Q: A tyrosine near the target's C-terminus is touched by both helices of this minibinder. The target is a deoxynucleoside monophosphate kinase from Eubacteriales, with this sequence: MTNQKQIFITNGMARSGKDTFAEYLNDFVPTLKYSSIDKVKDIARQCGWDGTKDEKSRKFLSDLKILTSKFNNMPFRAIKTTVDQFKEDKEKRILLIDIREPKEIEKAKKAFGAKTILIKRNDVKSITSNMADAGVFDYDYDFVIENNGTLDDFYWAVYNFAKENILNDE

The binder starts as: SREELMRRFRREAREYRAELDVILAEQRRVAEEEAEDEAGGEDGEAARRREERNRELSREEQRKQRRFFREQDNL

Co-folded model of the target and the binder:
């Protein structure tokens, strides 16, 4: 009722600064972050995955996401549960949902009325062995936030984003 | 210098967030009271007082946000 809640979908290449964006945004507005793969990782840990990011583990996580999606849309249902909890939360004003794949971004954008943000860092080289990053630029994002300078430059950019797009000022 | 301005800005942002956290903690406490009262049967006067308190906290939050963001325009 007080400050309007907003939902954003974030994407960006590995090491583009997505986690830093969320940390910096939280300084200006209470922010909750959720990754679309988090529930899949929780299940993988119950299966004995130790957090290792080698090729075998990446394939296991990818296959588990596909299997649970086909079975009952579990990764998307987990996002919806988080959205519902966010809407009831009295502290958090912003939900950031990290989604890598364009089709999933579009589905979540439509389902939750979210706007989309690309965190872009030009000196990050494309990693062809990282299939999660393959489609990052294949989407028409509502906002593009550059992270090409110092951390102070990025902090200032996040401040301006919050001021221009989040501050509920009349 | 630019470095001094950024150090001051980050310090001010941390101070702002600390003040905001006090308000957020009170908002959570009020929400917890609301949930408990609804489970045990609600008094209409208590509900009105909670709603008024919620509005006061929301206004305080918005005032601190506006003050912080306007001050940076002058820097």
């Amino acid at each position: 009722m007080t400050n309007q809640k907003q939902i954003f979908i974030t994407n960006g290449m590995a090491r583009s600064g997505k986690d830093t964006f969320a940390e910096y945004l939280n300084d200006f507005v209470p922010t909750l972050k959720y990754s679309s793969i988090d529930k899949v990782k929780d299940i993988a840990r119950q299966c004995g995955w130790d957090g290792t990011k080698d090729e075998k583990s990446r394939k296991f996580l990818s296959d588990l996401k596909i299997l649970t999606s086909k079975f009952n849309n579990m990764p998307f249902r987990a996002i919806k549960t988080t959205v519902d909890q966010f809407k009831e939360d009295k502290e958090k004003r912003i939900l950031l949902i990290d989604i890598r794949e364009p089709k999933e971004i579009e589905k979540a954008k439509k389902a939750f009325g979210a706007k989309t943000i690309l965190i872009k860092r030009n000196d990050v080289k494309s990693i062809t062995s990282n299939m999660a990053d393959a489609g990052v630029f294949d989407y028409d994002y509502d906002f593009v936030i550059e992270n090409n300078g110092t951390l102070d430059d990025f902090y200032w950019a996040v401040y301006n984003f919050a001021k221009e797009n989040i501050l509920n000022d009349e | 210098s630019r470095e001094e301005l950024m150090r001051r800005f980050r310090r001010e942002a941390r101070e702002y967030r600390a003040e905001l956290d006090v308000i957020l903690a009170e908002q959570r406490r009020v929400a917890e009271e609301e949930a408990e009262d609804e489970a045990g049967g609600e008094d209409g006067e208590a509900a009105r007082r909670r709603e008024e308190r919620n509005r006061e906290l929301s206004r305080e939050e918005q005032r601190k946000q506006r003050r912080f963001f306007r001050e940076q325009d002058n820097l």

What surrounds that tyrosine?

A: The target's Tyr159 belongs to a hydrophobic patch with Phe28, Tyr155 and Trp156. The site also takes in charged residues such as Asp152 and Lys163, and loops bearing Pro30, Glu91 and Arg93. All structures and binding changes here come from computation, not from laboratory measurement. Each mutant changes one binder residue and is compared with the parent, the best design so far.

Q: In the model, does Phe9Leu tighten or loosen the complex?

A: It tightens the modelled complex, and this mutant becomes the parent. Phe9, on the binder's first helix, lies against the target's Phe28, Tyr155, Trp156 and Tyr159. Leucine gives up Phe28 but keeps the rest, while the binder's Met6 gains contact with Tyr155 and Trp156. The smaller side chain may let the helix settle more snugly on these rings.

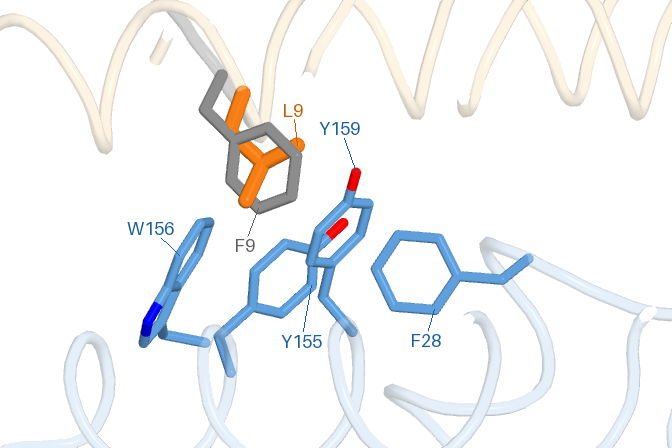
Phe9Leu beside the target's Phe28, Tyr155, Trp156 and Tyr159, with the old side chain gray, the new one orange and target residues blue. The close-ups each come from a single predicted structure, whose polar contacts are dashed; some don't hold up in repeat predictions, and the text doesn't count them.

Q: Should Arg17His be considered a downgrade from the parent?

A: Yes, a predicted downgrade. Arg17, on the first helix, hydrogen-bonds to both the backbone and side chain of the target's Asn26 and rests on Pro30. Histidine still touches Asn26 but keeps only the backbone bond and leaves Pro30, probably for lack of reach. The binder also loses Tyr16's hydrogen bond and Phe69's packing with the target's Phe28.

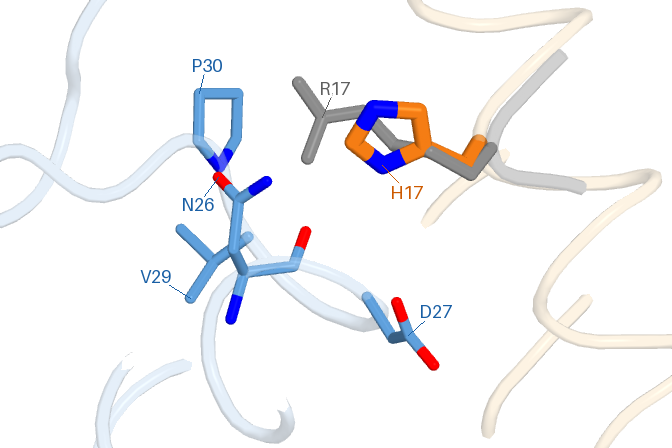
Arg17His with the target's Asn26, Asp27, Val29 and Pro30.

Q: Might Arg28Gln be expected to bind more poorly?

A: No, predicted binding is similar, so the parent stays. The binder's Arg28, farther along the first helix, forms a salt bridge with the target's Glu91, whereas glutamine only grazes Lys90. The bridge seems to add little, as is common where water competes for the charges.

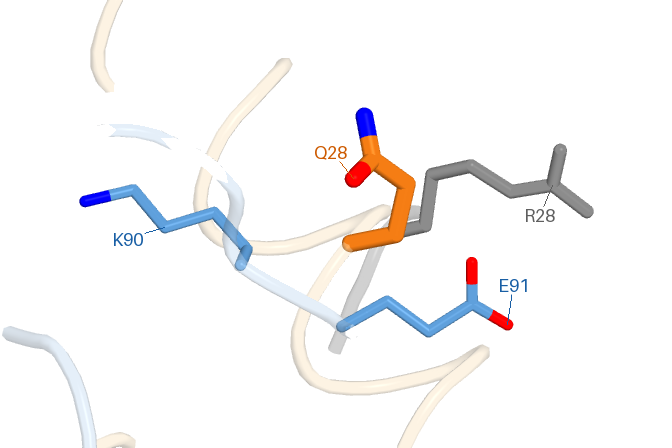
Arg28Gln with the target's Lys90 and Glu91.

Q: Is binding preserved, improved or reduced following Glu61Leu?

A: Reduced, in the prediction. Glu61, on the second helix, forms a salt bridge with the target's Arg93 and a hydrogen bond with Asn3. Leucine can make neither and finds no lasting contact, and the binder's Leu20 comes off the target's Pro30. The carboxylate may help secure this part of the interface.

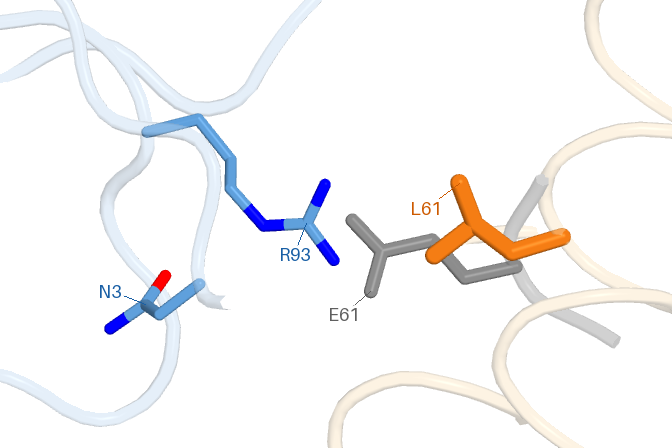
Glu61Leu with the target's Asn3 and Arg93.

Q: Does Arg2Tyr gain or lose affinity compared with the parent?

A: Neither; computed affinity is conserved, and the change is not kept. Arg2, at the start of the first helix, pairs with the charge of the target's Asp153. Tyrosine instead hydrogen-bonds to that residue's side chain and backbone and leans on Asp152, apparently an even trade.

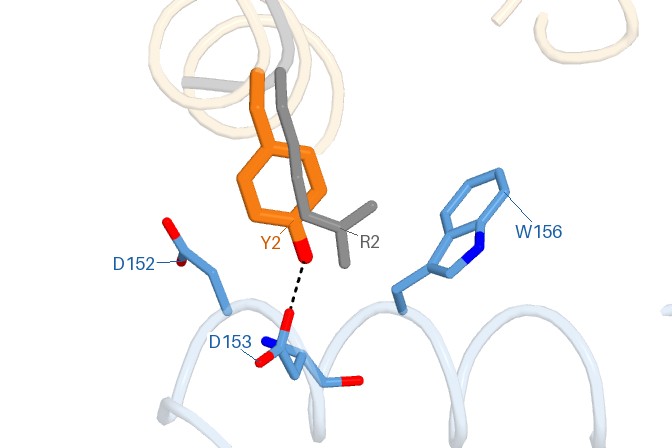
Arg2Tyr with the target's Asp152, Asp153 and Trp156.

Q: Does Phe69Gln make the modelled complex tighter or looser?

A: Looser, in the model. Phe69, on the second helix, nestles among the target's Phe28, Tyr159, Ala162, Lys163 and Leu167. Glutamine merely brushes Lys163, Leu167 and Asn168, suggesting that a polar amide cannot replace the ring on this largely nonpolar surface. The binder's Gln65 gains a hydrogen bond to the target's Leu167 backbone, but its Tyr16 loses hold of Phe28 and its Gln27 of Arg93.

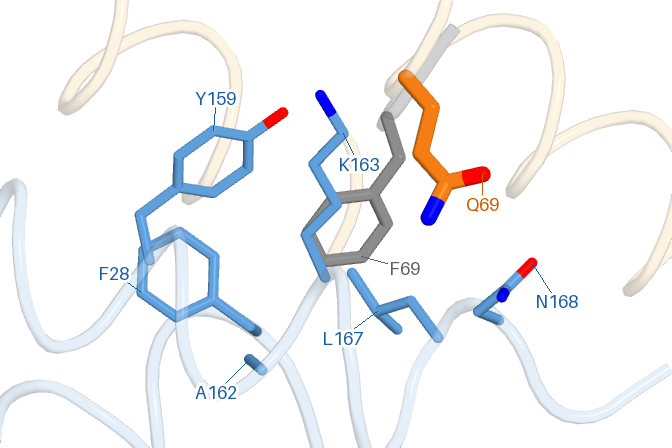
Phe69Gln with the target's Phe28, Tyr159, Ala162, Lys163, Leu167 and Asn168.

Q: Would Gln27Leu count as a downgrade?

A: No, it is a predicted upgrade and becomes the parent, carrying Leu9 with it. Gln27, on the first helix, hydrogen-bonds to the target's Arg93, while leucine makes only glancing contact with Lys90 and Arg93. The contacts do not explain the gain. Leucine's strong preference for helices is one possible reason.

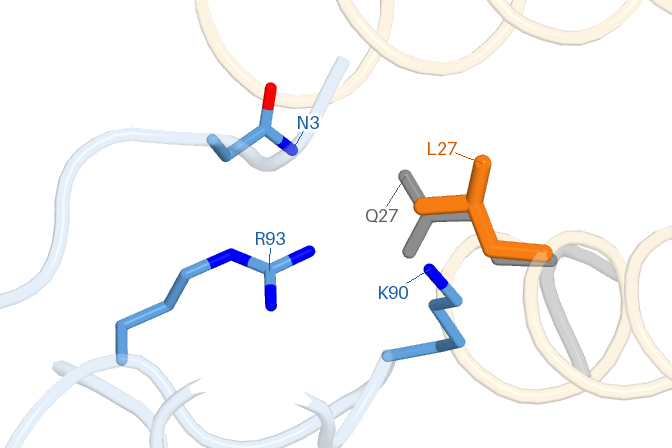
Gln27Leu with the target's Asn3, Lys90 and Arg93.

Q: Should we expect poorer binding from Gln72Asn?

A: Yes, far poorer binding is expected. Gln72, late in the second helix, lies against the target's Tyr159. Asparagine has the same amide on a chain one carbon shorter and is less comfortable in a helix. Either difference could matter, but the mutant cannot be placed reliably on the target, so its contacts are unknown.

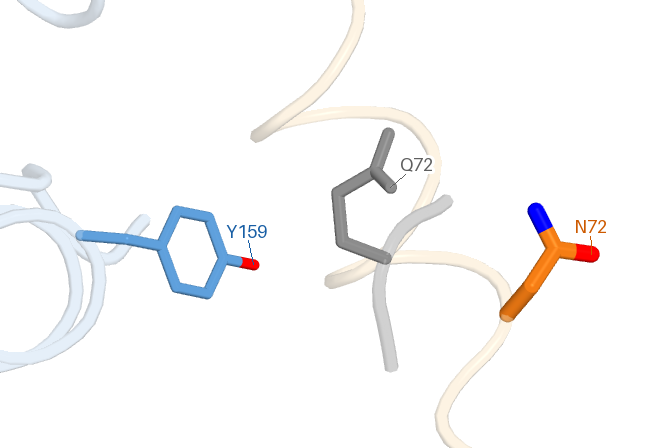
Gln72Asn laid onto the parent's pose, with the target's Tyr159.

Q: Does Glu45Ala preserve, improve or reduce binding?

A: It preserves predicted binding, and the parent stands. Position 45 is on the second helix, away from the target, and neither side chain makes a lasting contact. Removing this charge appears to leave the interface unaffected.

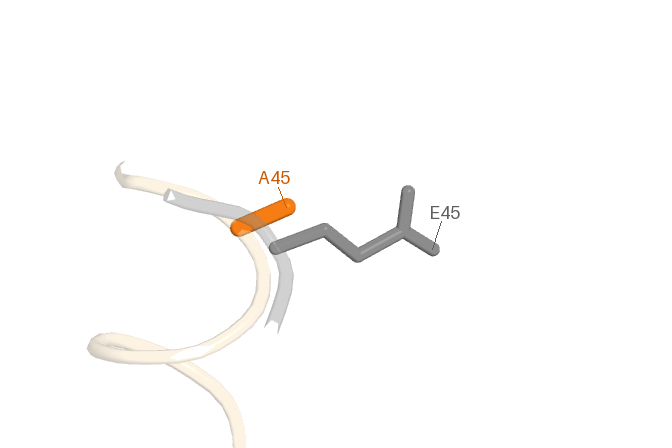
Glu45Ala, with no target residue near enough to be drawn.

Q: Is affinity gained or lost with Leu24Phe?

A: The mutant loses predicted affinity. Leu24, on the first helix, sits against the target's Pro30 and Glu91. Phenylalanine touches both too, but the binder's Arg28 stops packing against Glu91 and its Ala31 leaves Lys90. The larger ring may prop this end of the helix away from the target's loop.

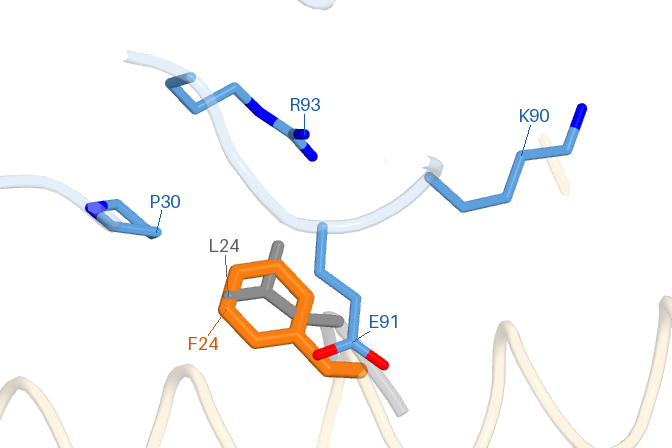
Leu24Phe with the target's Pro30, Lys90, Glu91 and Arg93.

Q: Does Glu51Ala tighten or loosen the complex?

A: Neither; the modelled complex holds about as well, and the parent is retained. Glu51, on the second helix, only skims the target's Met1, and alanine has no persistent partner. So faint a contact with a chain end probably contributes little.

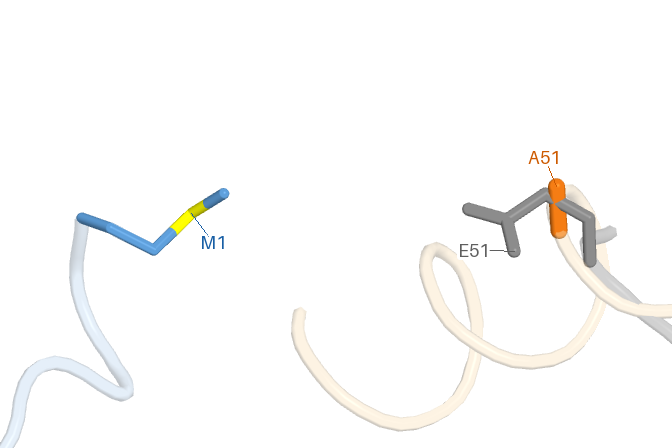
Glu51Ala with the target's Met1.

Q: Is Glu61Tyr a step down from the parent?

A: Yes, the model makes it a step down. The binder again loses Glu61's salt bridge to the target's Arg93 and hydrogen bond to Asn3, and tyrosine only grazes Val29, Pro30 and Arg93. The binder's Arg17 also leaves the target's Asp27, and its Leu20 leaves Pro30. With both leucine and tyrosine falling short, the carboxylate looks like the useful feature.

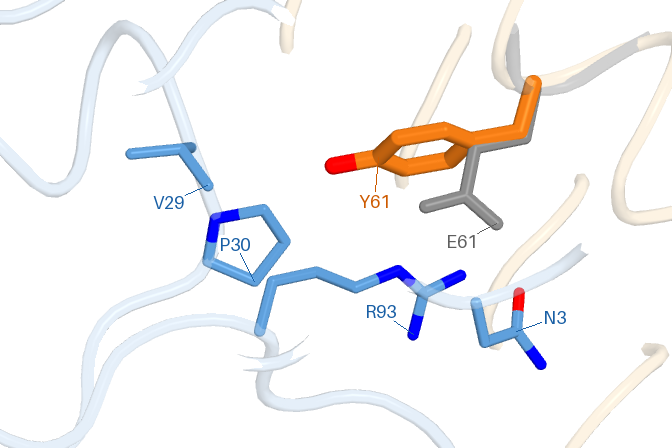
Glu61Tyr with the target's Asn3, Val29, Pro30 and Arg93.

Q: Might Ser58Glu bind the target more poorly?

A: No, similar binding is expected, and the serine stays. In the parent, Ser58 on the second helix hardly reaches the target's Asn3. Glutamate lies against Thr2 and Asn3, with a backbone hydrogen bond to the latter. The added contacts bring no clear benefit, perhaps because chain ends tend to be mobile.

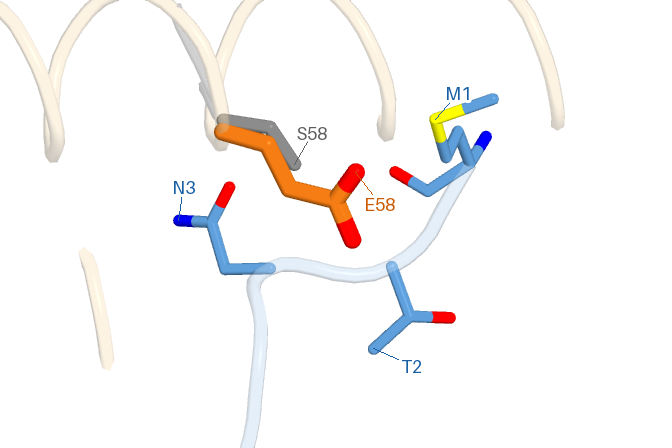
Ser58Glu with the target's Met1, Thr2 and Asn3.

Q: After Arg29Ala, is binding preserved, improved or reduced?

A: Preserved, by the prediction, so the parent is unchanged. The binder's Arg29 is on the first helix but has no regular partner on the target, and neither does alanine. Its length and charge seem dispensable for the interface.

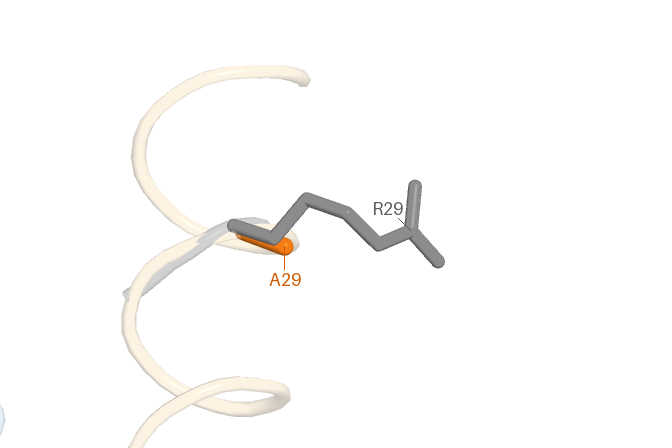
Arg29Ala, with no target residue within drawing range.

Q: Does Ala31Lys gain or lose affinity?

A: Neither; modelled affinity is about level, and the alanine remains. Ala31, on the first helix, touches the target's Lys90. Lysine keeps that contact and adds a hydrogen bond to the backbone of Glu88. The cost of restraining a flexible side chain near another positive charge may cancel the benefit.

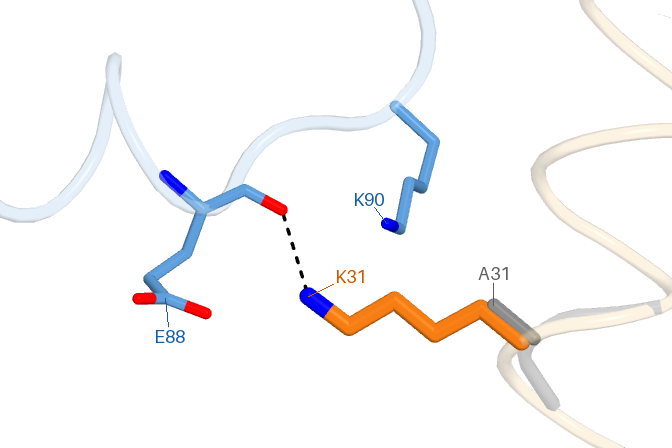
Ala31Lys with the target's Glu88 and Lys90.

Q: In the model, is the complex tighter or looser with Phe69Tyr?

A: The modelled complex is much looser. Tyrosine still meets the target's Tyr159, Lys163 and Leu167, but loses Phe69's contact with Ala162 and its backbone hydrogen bond to Tyr159. The binder shifts position, and its Tyr16 no longer bonds to the target's Phe28 backbone. The hydroxyl may simply not fit. Together with the glutamine result, this suggests a site that needs a nonpolar side chain of closely matched size.

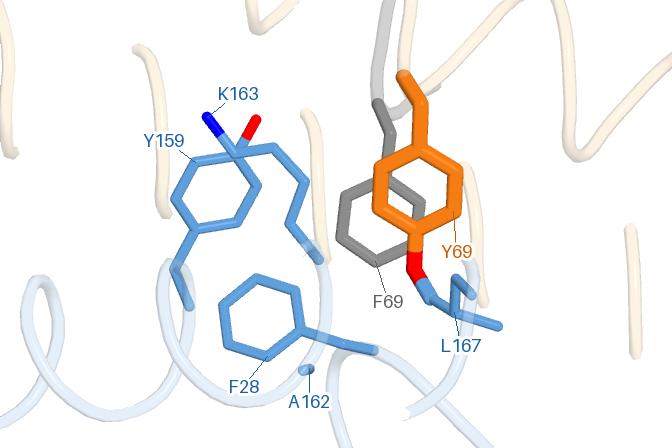
Phe69Tyr with the target's Phe28, Tyr159, Ala162, Lys163 and Leu167.

Q: Should Leu75Phe be regarded as a downgrade?

A: Yes, a large predicted downgrade. Leu75, the binder's C-terminal residue, lies just beyond the second helix against the target's Trp156. Phenylalanine is also hydrophobic, but bulkier and more rigid. It may fit badly, though the model finds no dependable arrangement of this complex to show the cause.

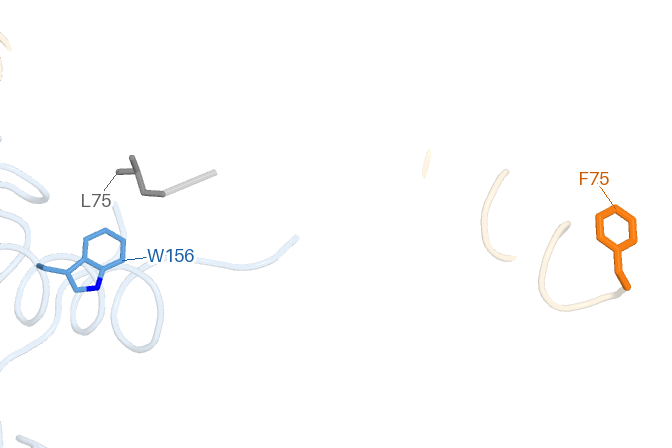
Leu75Phe laid onto the parent's pose, with the target's Trp156.

Q: Which design is best overall?

A: The one combining Phe9Leu and Gln27Leu. It is predicted to bind far better than the starting design, and its interface is modelled with confidence. Its sequence is: SREELMRRLRREAREYRAELDVILAELRRVAEEEAEDEAGGEDGEAARRREERNRELSREEQRKQRRFFREQDNL

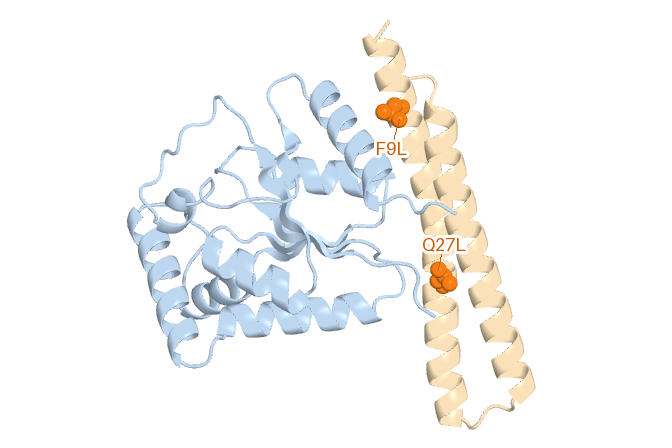
The final complex, with the target pale blue, the binder pale orange and the changed side chains at positions 9 and 27 as orange spheres.

Q: What does this target want from a binder?

A: The predictions favor closely fitted side chains over the target's Tyr155, Trp156, Tyr159 and the nearby Ala162 and Leu167. On the binder, that means leucine at 9 and 75, phenylalanine at 69 and glutamine at 72. Met6, Tyr16 and Phe68 also cover the aromatic patch, though their importance is untested.

Around that core, the predictions favor a long hydrogen-bond donor, Arg17, for the target's Asn26, and an acid, Glu61, for its Arg93 and Asn3. Leucine suits binder position 24, against the target's Pro30, and also 27, for less clear reasons. Binder positions 2, 28, 29, 31, 45, 51 and 58 tolerate the changes tried, and extra hydrogen bonds there bring no clear predicted gain.

The model argues against swapping leucine for phenylalanine at 9, 24 or 75, adding a polar group at 69, shortening the side chain at 17 or 72, and removing the charge at 61.